# A minibinder for bacterial acyl carrier protein

Target, bacterial acyl carrier protein: MEIEPKIRAYIAENLLFSDDGFTYSDEASFLQEGIVDSIGVMELVNFIEREFGLAVQDHELIPDNLDSVAQIAAYVRRKKAA

Starting binder and first template: SRYAALVSYFAQVAKEVIDDEEAKEEIQEIAEEAIEEIEEVIEAGGEDELEKLKEILQISFDEIMSVKNRALNQ

Predicted complex (target, then binder):
């Protein structure tokens, strides 16, 4: 199942409202690039939980897990393999 | 709370991209004050609890990112 395309589509449609889709690198920092604001990060975490059937713990809210499409995808893959 | 965890997350992201120790201290202070306010709002409760929590999150995020951006432009 494709993880990165789902994350890209969600951000483009629900946080950026972009007709051109997700135009950033999968490695681009959401917060440094200004792709996502404070409420947007909260909504993105909720999306990850719903879409991938995961519980994101408060201690897992760290940049290495969540600040880019690539980091989220790696995080999701690690959570599903466990 | 999830709101407090998100404030800490924003502070961590900002501090990781700067080297200015005074700016890092300022970010930490902003985060700690926001977390205290979040805890007070949760304890008080009320009809406007969610609106207040979102406002604290938005204000603290903006303040943290402002300090980060100033530190990066030095």
């Amino acid at each position: 199942m494709e993880i990165e395309p789902k994350i890209r589509a969600y951000i483009a449609e629900n946080l950026l409202f972009s007709d051109d889709g997700f135009t950033y690198s999968d490695e681009a920092s959401f917060l440094q690039e200004g792709i996502v604001d404070s409420i947007g990060v909260m909504e993105l975490v909720n999306f990850i939980e719903r879409e991938f059937g995961l519980a994101v713990q408060d201690h897992e809210l760290i940049p290495d897990n969540l600040d880019s499409v690539a980091q989220i995808a790696a995080y999701v893959r690690r959570k599903k393999a466990a | 709370s999830r709101y407090a965890a998100l404030v800490s997350y924003f502070a961590q992201v900002a501090k990781e991209v700067i080297d200015d120790e005074e700016a890092k201290e300022e970010i930490q202070e902003i985060a700690e004050e926001a977390i205290e306010e979040i805890e007070e709002v949760i304890e008080a409760g009320g009809e406007d609890e969610l609106e207040k929590l979102k406002e604290i999150l938005q204000i603290s995020f903006d303040e943290i990112m402002s300090v980060k951006n100033r530190a990066l432009n030095q």

Every outcome below was judged from the interface of a predicted structure, so structures and outcomes alike are computed, not measured.

## 1. L57->A

Predicted affinity fell with L57->A, a substitution in the binder's third helix. The leucine had rested against target S38, which alanine scarcely reached, so the shorter side chain probably left useful surface uncovered. Contacts also shifted along the first helix, where binder R2 lost its salt bridge to target E49.

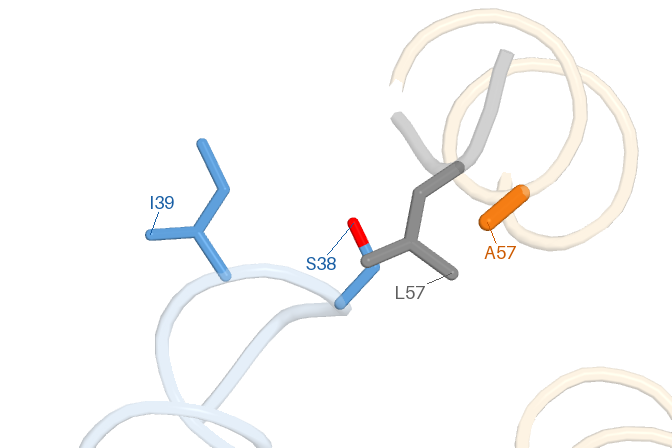
L57->A beside target S38 and I39, with the old side chain in gray, the new one in orange and target residues in blue. The close-ups each come from a single predicted structure, whose polar contacts are dashed; the discussion ignores those that don't recur across predictions.

## 2. V13->M and K54->F

Pairing V13->M in the first helix with K54->F in the third lowered predicted affinity. Methionine kept valine's contacts with target L31 and P63 and added D67, while phenylalanine reached target M42 as well as I39. However, binder F10 and Q58 lost target L31 and I39, respectively, and binder E16 came near the like charge of target D64. These changes may have outweighed the added packing.

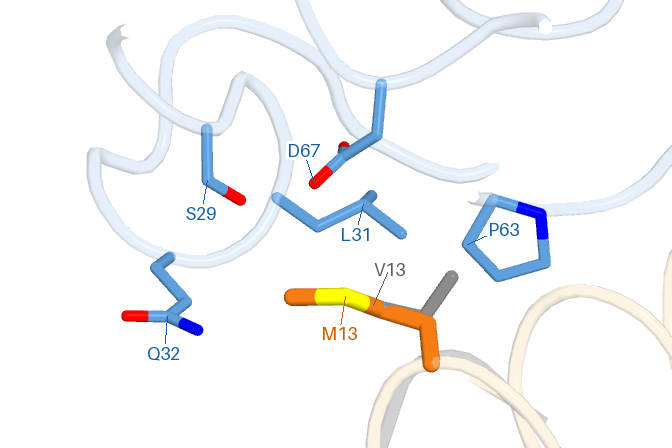
V13->M with target L31, Q32, P63 and D67.

## 3. Y9->N

The first-helix substitution Y9->N caused a steep fall in predicted affinity. Tyrosine had covered a hydrophobic patch formed by target L31, V41, L61, I62, P63 and L66. The variant could not be placed reliably on the target, suggesting that a small polar amide was a poor match for this broad nonpolar surface.

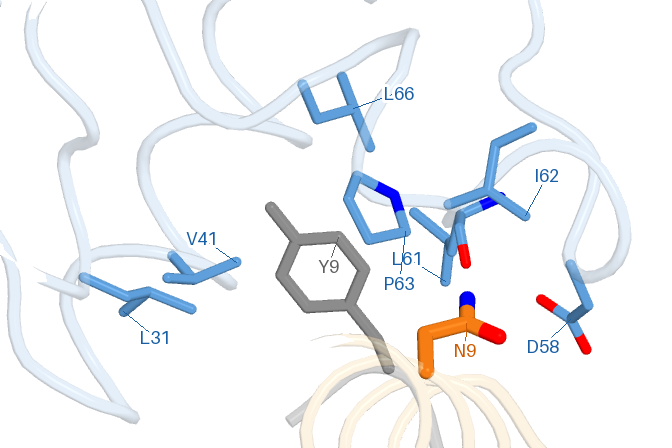
Y9->N laid onto the template's pose, among target L31, V41, L61, I62, P63 and L66.

## 4. L6->E and V13->I

With L6->E and V13->I, both in the first helix, predicted affinity fell sharply. Binder L6 had lain against target M42 and L61, and binder V13 against target L31 and P63. No dependable binding arrangement emerged for the variant. The cost of burying a carboxylate among nonpolar groups was a likely cause, although the isoleucine was not tested separately.

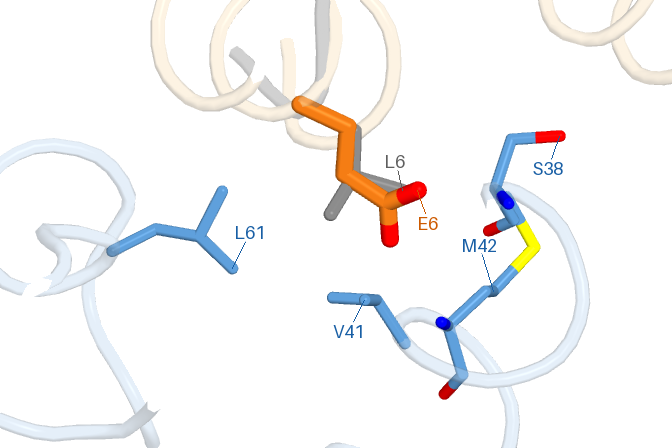
L6->E with target S38, V41, M42 and L61.

## 5. R2->K

Predicted affinity dropped when R2->K was made at the start of the first helix. Arginine had formed salt bridges with target E49 and D58 and a hydrogen bond to the backbone of target V56. Lysine kept only the bridge to E49. Charge alone was apparently insufficient, perhaps because the broad guanidinium group can span partners that a compact ammonium group cannot.

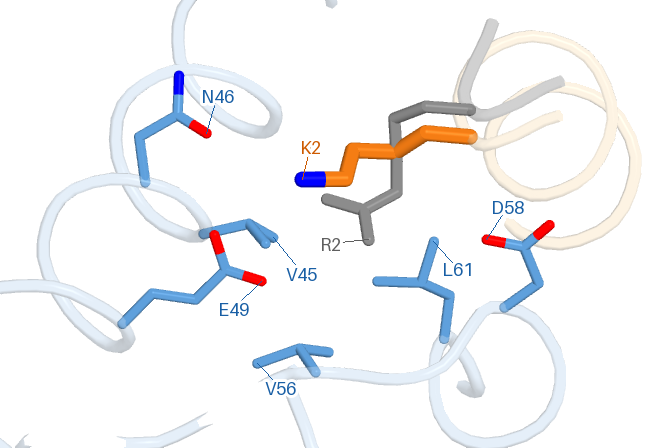
R2->K with target E49, V56 and D58.

## 6. S1->R

At the binder's amino terminus, S1->R reduced predicted affinity. Serine and arginine alike only grazed target D58, so the new charge earned no salt bridge. Farther along, binder Y9 lost target L66 and binder E16 lost target P63, for reasons the local contacts did not reveal.

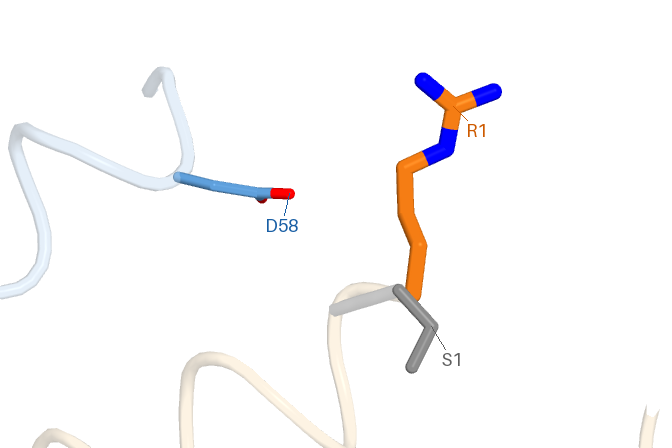
S1->R near target D58.

## 7. A5->L and F61->Y

A large fall in predicted affinity followed A5->L in the first helix and F61->Y in the third. Leucine met target D58, as alanine had. Tyrosine retained target D37 and S38 but gave up L31, possibly to accommodate its hydroxyl. Binder R2 also lost its salt bridge to target D58, so either substitution could have been responsible.

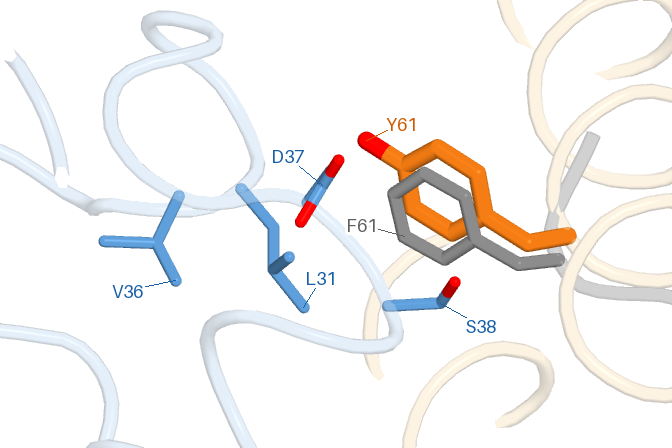
F61->Y with target L31, V36, D37 and S38.

## 8. S1->K, L6->I and V17->S

This variant combined S1->K at the terminus with L6->I and V17->S in the first helix, and its predicted affinity fell. Binder positions 1 and 17 remained at the fringes of target D58 and Q32, respectively. The clearer change was at position 6, where isoleucine lost target M42 and merely brushed S38 and L61. Branching close to the backbone may have fitted this site less well than leucine's shape.

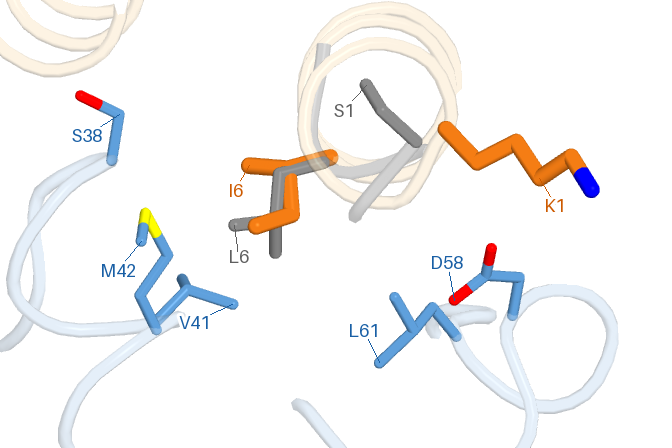
L6->I and S1->K with target S38, M42, D58 and L61.

## 9. L6->M, V17->I and F61->H

Together, L6->M, V17->I and F61->H sent predicted affinity far below the template's. Methionine kept target L61 but exchanged M42 for V41, and isoleucine settled against target Q32. Histidine held target S38 while losing L31 and D37. As with tyrosine in variant 7, a more polar ring at binder position 61 had parted from target L31, although neither variant isolated that effect.

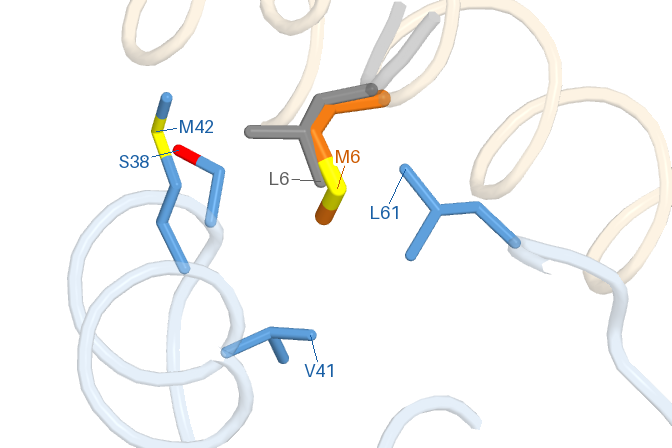
L6->M with target S38, V41, M42 and L61.

## 10. R2->Q and A5->V

The first-helix pair R2->Q and A5->V lowered predicted affinity. Valine touched target L61 in addition to D58. Glutamine, however, made none of arginine's salt bridges or its hydrogen bond, and lay only loosely near target M42, V45 and N46. Loss of that polar network was the likelier cause, in keeping with variant 5.

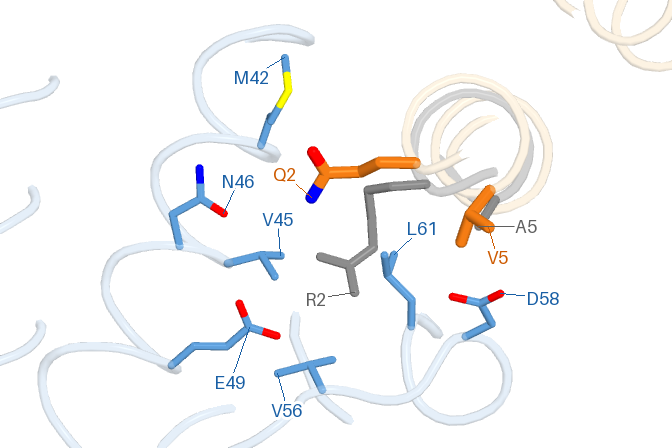
R2->Q and A5->V with target M42, E49, V56, D58 and L61.

## 11. Y3->F

Predicted affinity rose with Y3->F in the first helix, and this variant became the template. Both rings lay against target M42, so the contacts did not explain the gain. One possibility was that removing the hydroxyl made the ring cheaper to bury beside a nonpolar methionine.

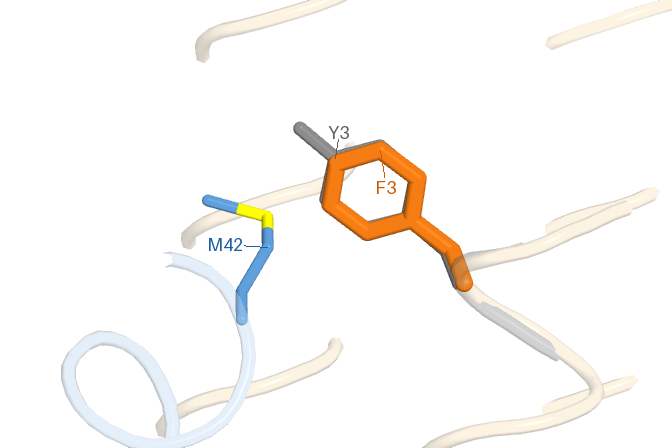
Y3->F beside target M42.

## 12. Y9->F, L50->E and L57->F

When Y9->F was combined with L50->E and L57->F in the third helix, predicted affinity fell steeply. Binder F9 kept target L61, I62, P63 and L66 but lost L31 and V41. Position 50 had no lasting target contact before or after, while binder F57 added target M42 to S38. Elsewhere, binder F10 lost target S38, binder K54 lost target I39, and a backbone hydrogen bond between binder V13 and target Q32 disappeared. The losses were too dispersed to assign to one substitution.

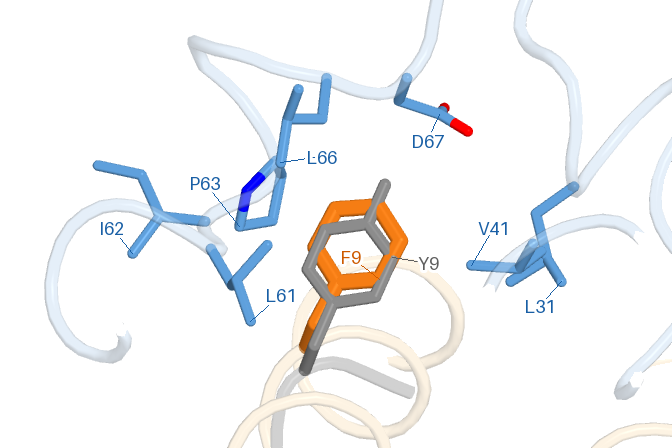
Y9->F with target L31, V41, L61, I62, P63 and L66.

## 13. Y9->M, M65->F and K68->R

Combining Y9->M with M65->F and K68->R in the third helix raised predicted affinity, and all three were carried into the template. Binder M9 kept target I62, P63 and L66 and reached D67, while giving up L31, V41 and L61. Binder F65 pressed against target L31, which the old methionine had only skimmed. Binder R68 hydrogen-bonded to target Q32, as lysine had, and also engaged its backbone. The third helix may thus have compensated for narrower coverage at position 9, though the separate contributions remained unknown.

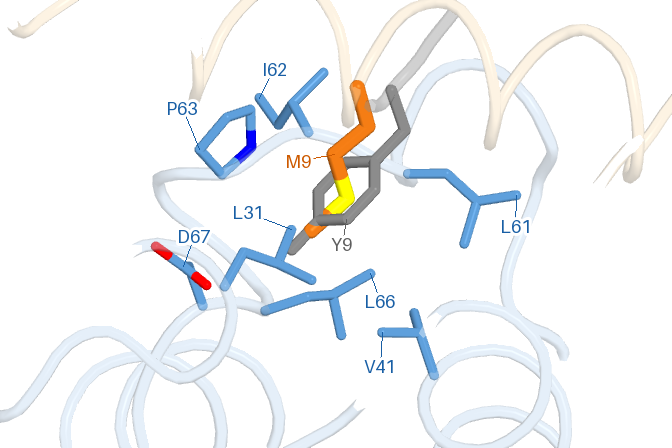
Y9->M with target L31, I62, P63, L66 and D67.

## 14. D20->S and L57->F

The loop substitution D20->S, made alongside L57->F, brought predicted affinity down. Neither residue at position 20 engaged the target steadily. Phenylalanine extended beyond target S38 to I39 and M42, but binder K54 lost those same partners. The ring may simply have displaced its neighbour, and an effect of the loop change could not be excluded.

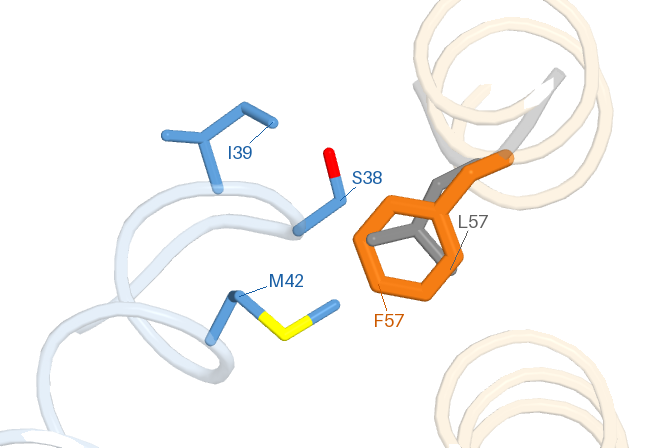
L57->F with target S38, I39 and M42.

## 15. Q58->I and R68->Y

Predicted affinity declined with the third-helix substitutions Q58->I and R68->Y. Isoleucine met target I39, as glutamine had. Tyrosine leaned on target Q32 without reproducing arginine's hydrogen bonds to that residue and its backbone. This exchange of polar bonding for simple packing was the most plausible cost.

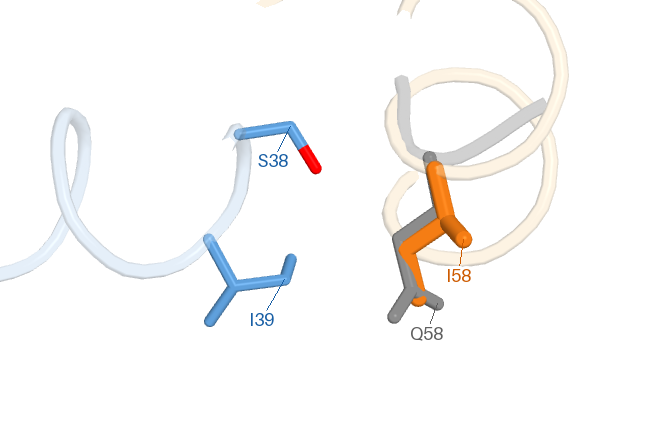
Q58->I with target S38 and I39.

## 16. M9->D, F10->L and K54->E

The set M9->D, F10->L and K54->E produced a large fall in predicted affinity. In the template, M9 had covered target I62, P63, L66 and D67; F10 had met target L31, S38 and V41; and K54 had lain on target I39 and M42. The variant had no trustworthy placement. A short polar residue at position 9 recalled variant 3, but losing the aromatic ring and adding negative charge against an acidic target could also have mattered.

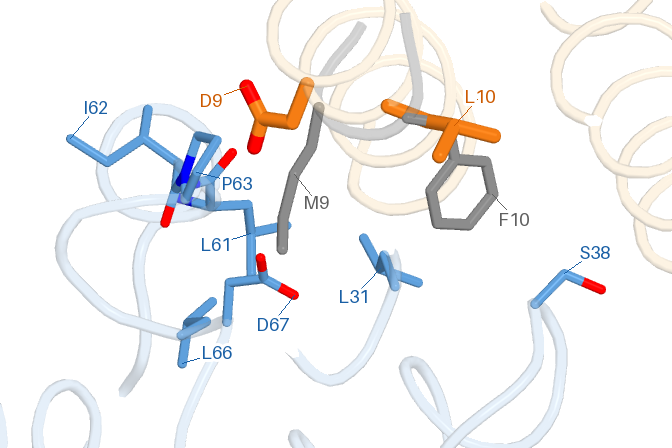
M9->D and F10->L laid onto the template's pose, with target L31, S38, I62, P63 and L66.

## 17. V17->A and L57->Y

With V17->A and L57->Y, predicted affinity rose, and both substitutions were kept. Alanine largely withdrew from target Q32. Tyrosine preserved leucine's contact with target S38, reached M42 and formed a hydrogen bond to the S38 backbone. Binder K54 lost target I39 and M42, just as in variant 14, so the hydrogen bond plausibly set tyrosine apart from phenylalanine. A contribution from V17->A nevertheless remained possible.

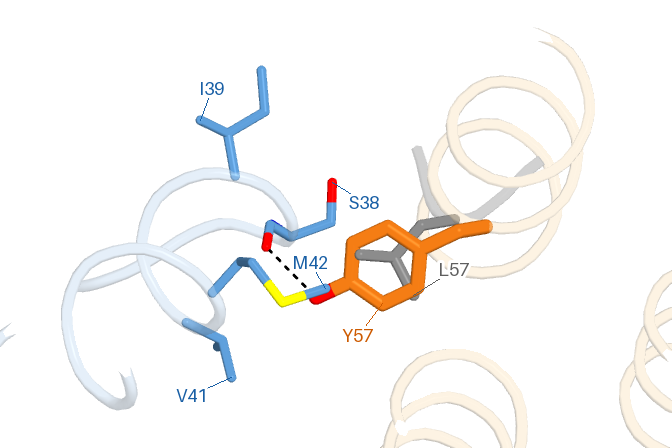
L57->Y with target S38, I39, V41 and M42.

## The final design

Variant 17 was the best design, with a predicted affinity far above that of the starting binder and a confidently modelled interface. It carried Y3->F, Y9->M, V17->A, L57->Y, M65->F and K68->R.

Final sequence: SRFAALVSMFAQVAKEAIDDEEAKEEIQEIAEEAIEEIEEVIEAGGEDELEKLKEIYQISFDEIFSVRNRALNQ

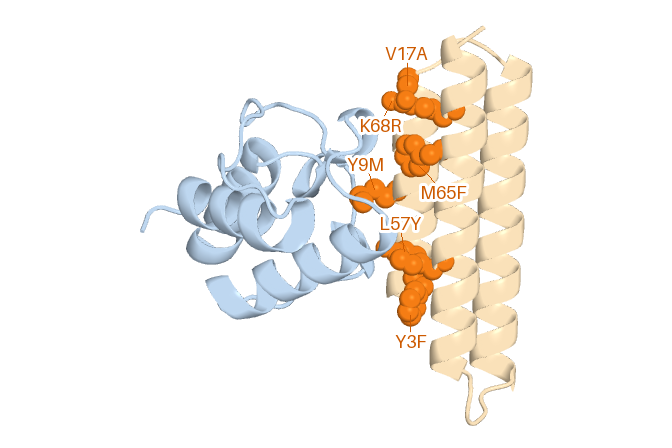
The whole final complex, with the target in pale blue, the binder in pale orange and side chains that differ from the start as orange spheres.

## What the predictions favored

The predictions favored a largely hydrophobic face on the binder's first and third helices, flanked by arginines. On the first helix, F3 and L6 covered target M42, M9 occupied the patch around target I62, P63 and L66, and F10 and V13 met target L31. Position 9 appeared to need a sizeable, mostly nonpolar side chain, though not necessarily a ring. On the third helix, F61 and F65 shared target L31, while Y57 combined packing with a hydrogen bond to the backbone of target S38. At the edges, binder R2 engaged target E49 and the V56 backbone, and binder R68 bonded to target Q32.

The clearest things to avoid were a small polar residue at binder position 9, alanine at 57 and replacement of R2. Evidence from combined substitutions also argued against replacing L6 or R68 and against more polar rings at 61. Added positive charge at the amino terminus brought no predicted benefit, nor did extra bulk reliably help when neighbouring residues lost their contacts.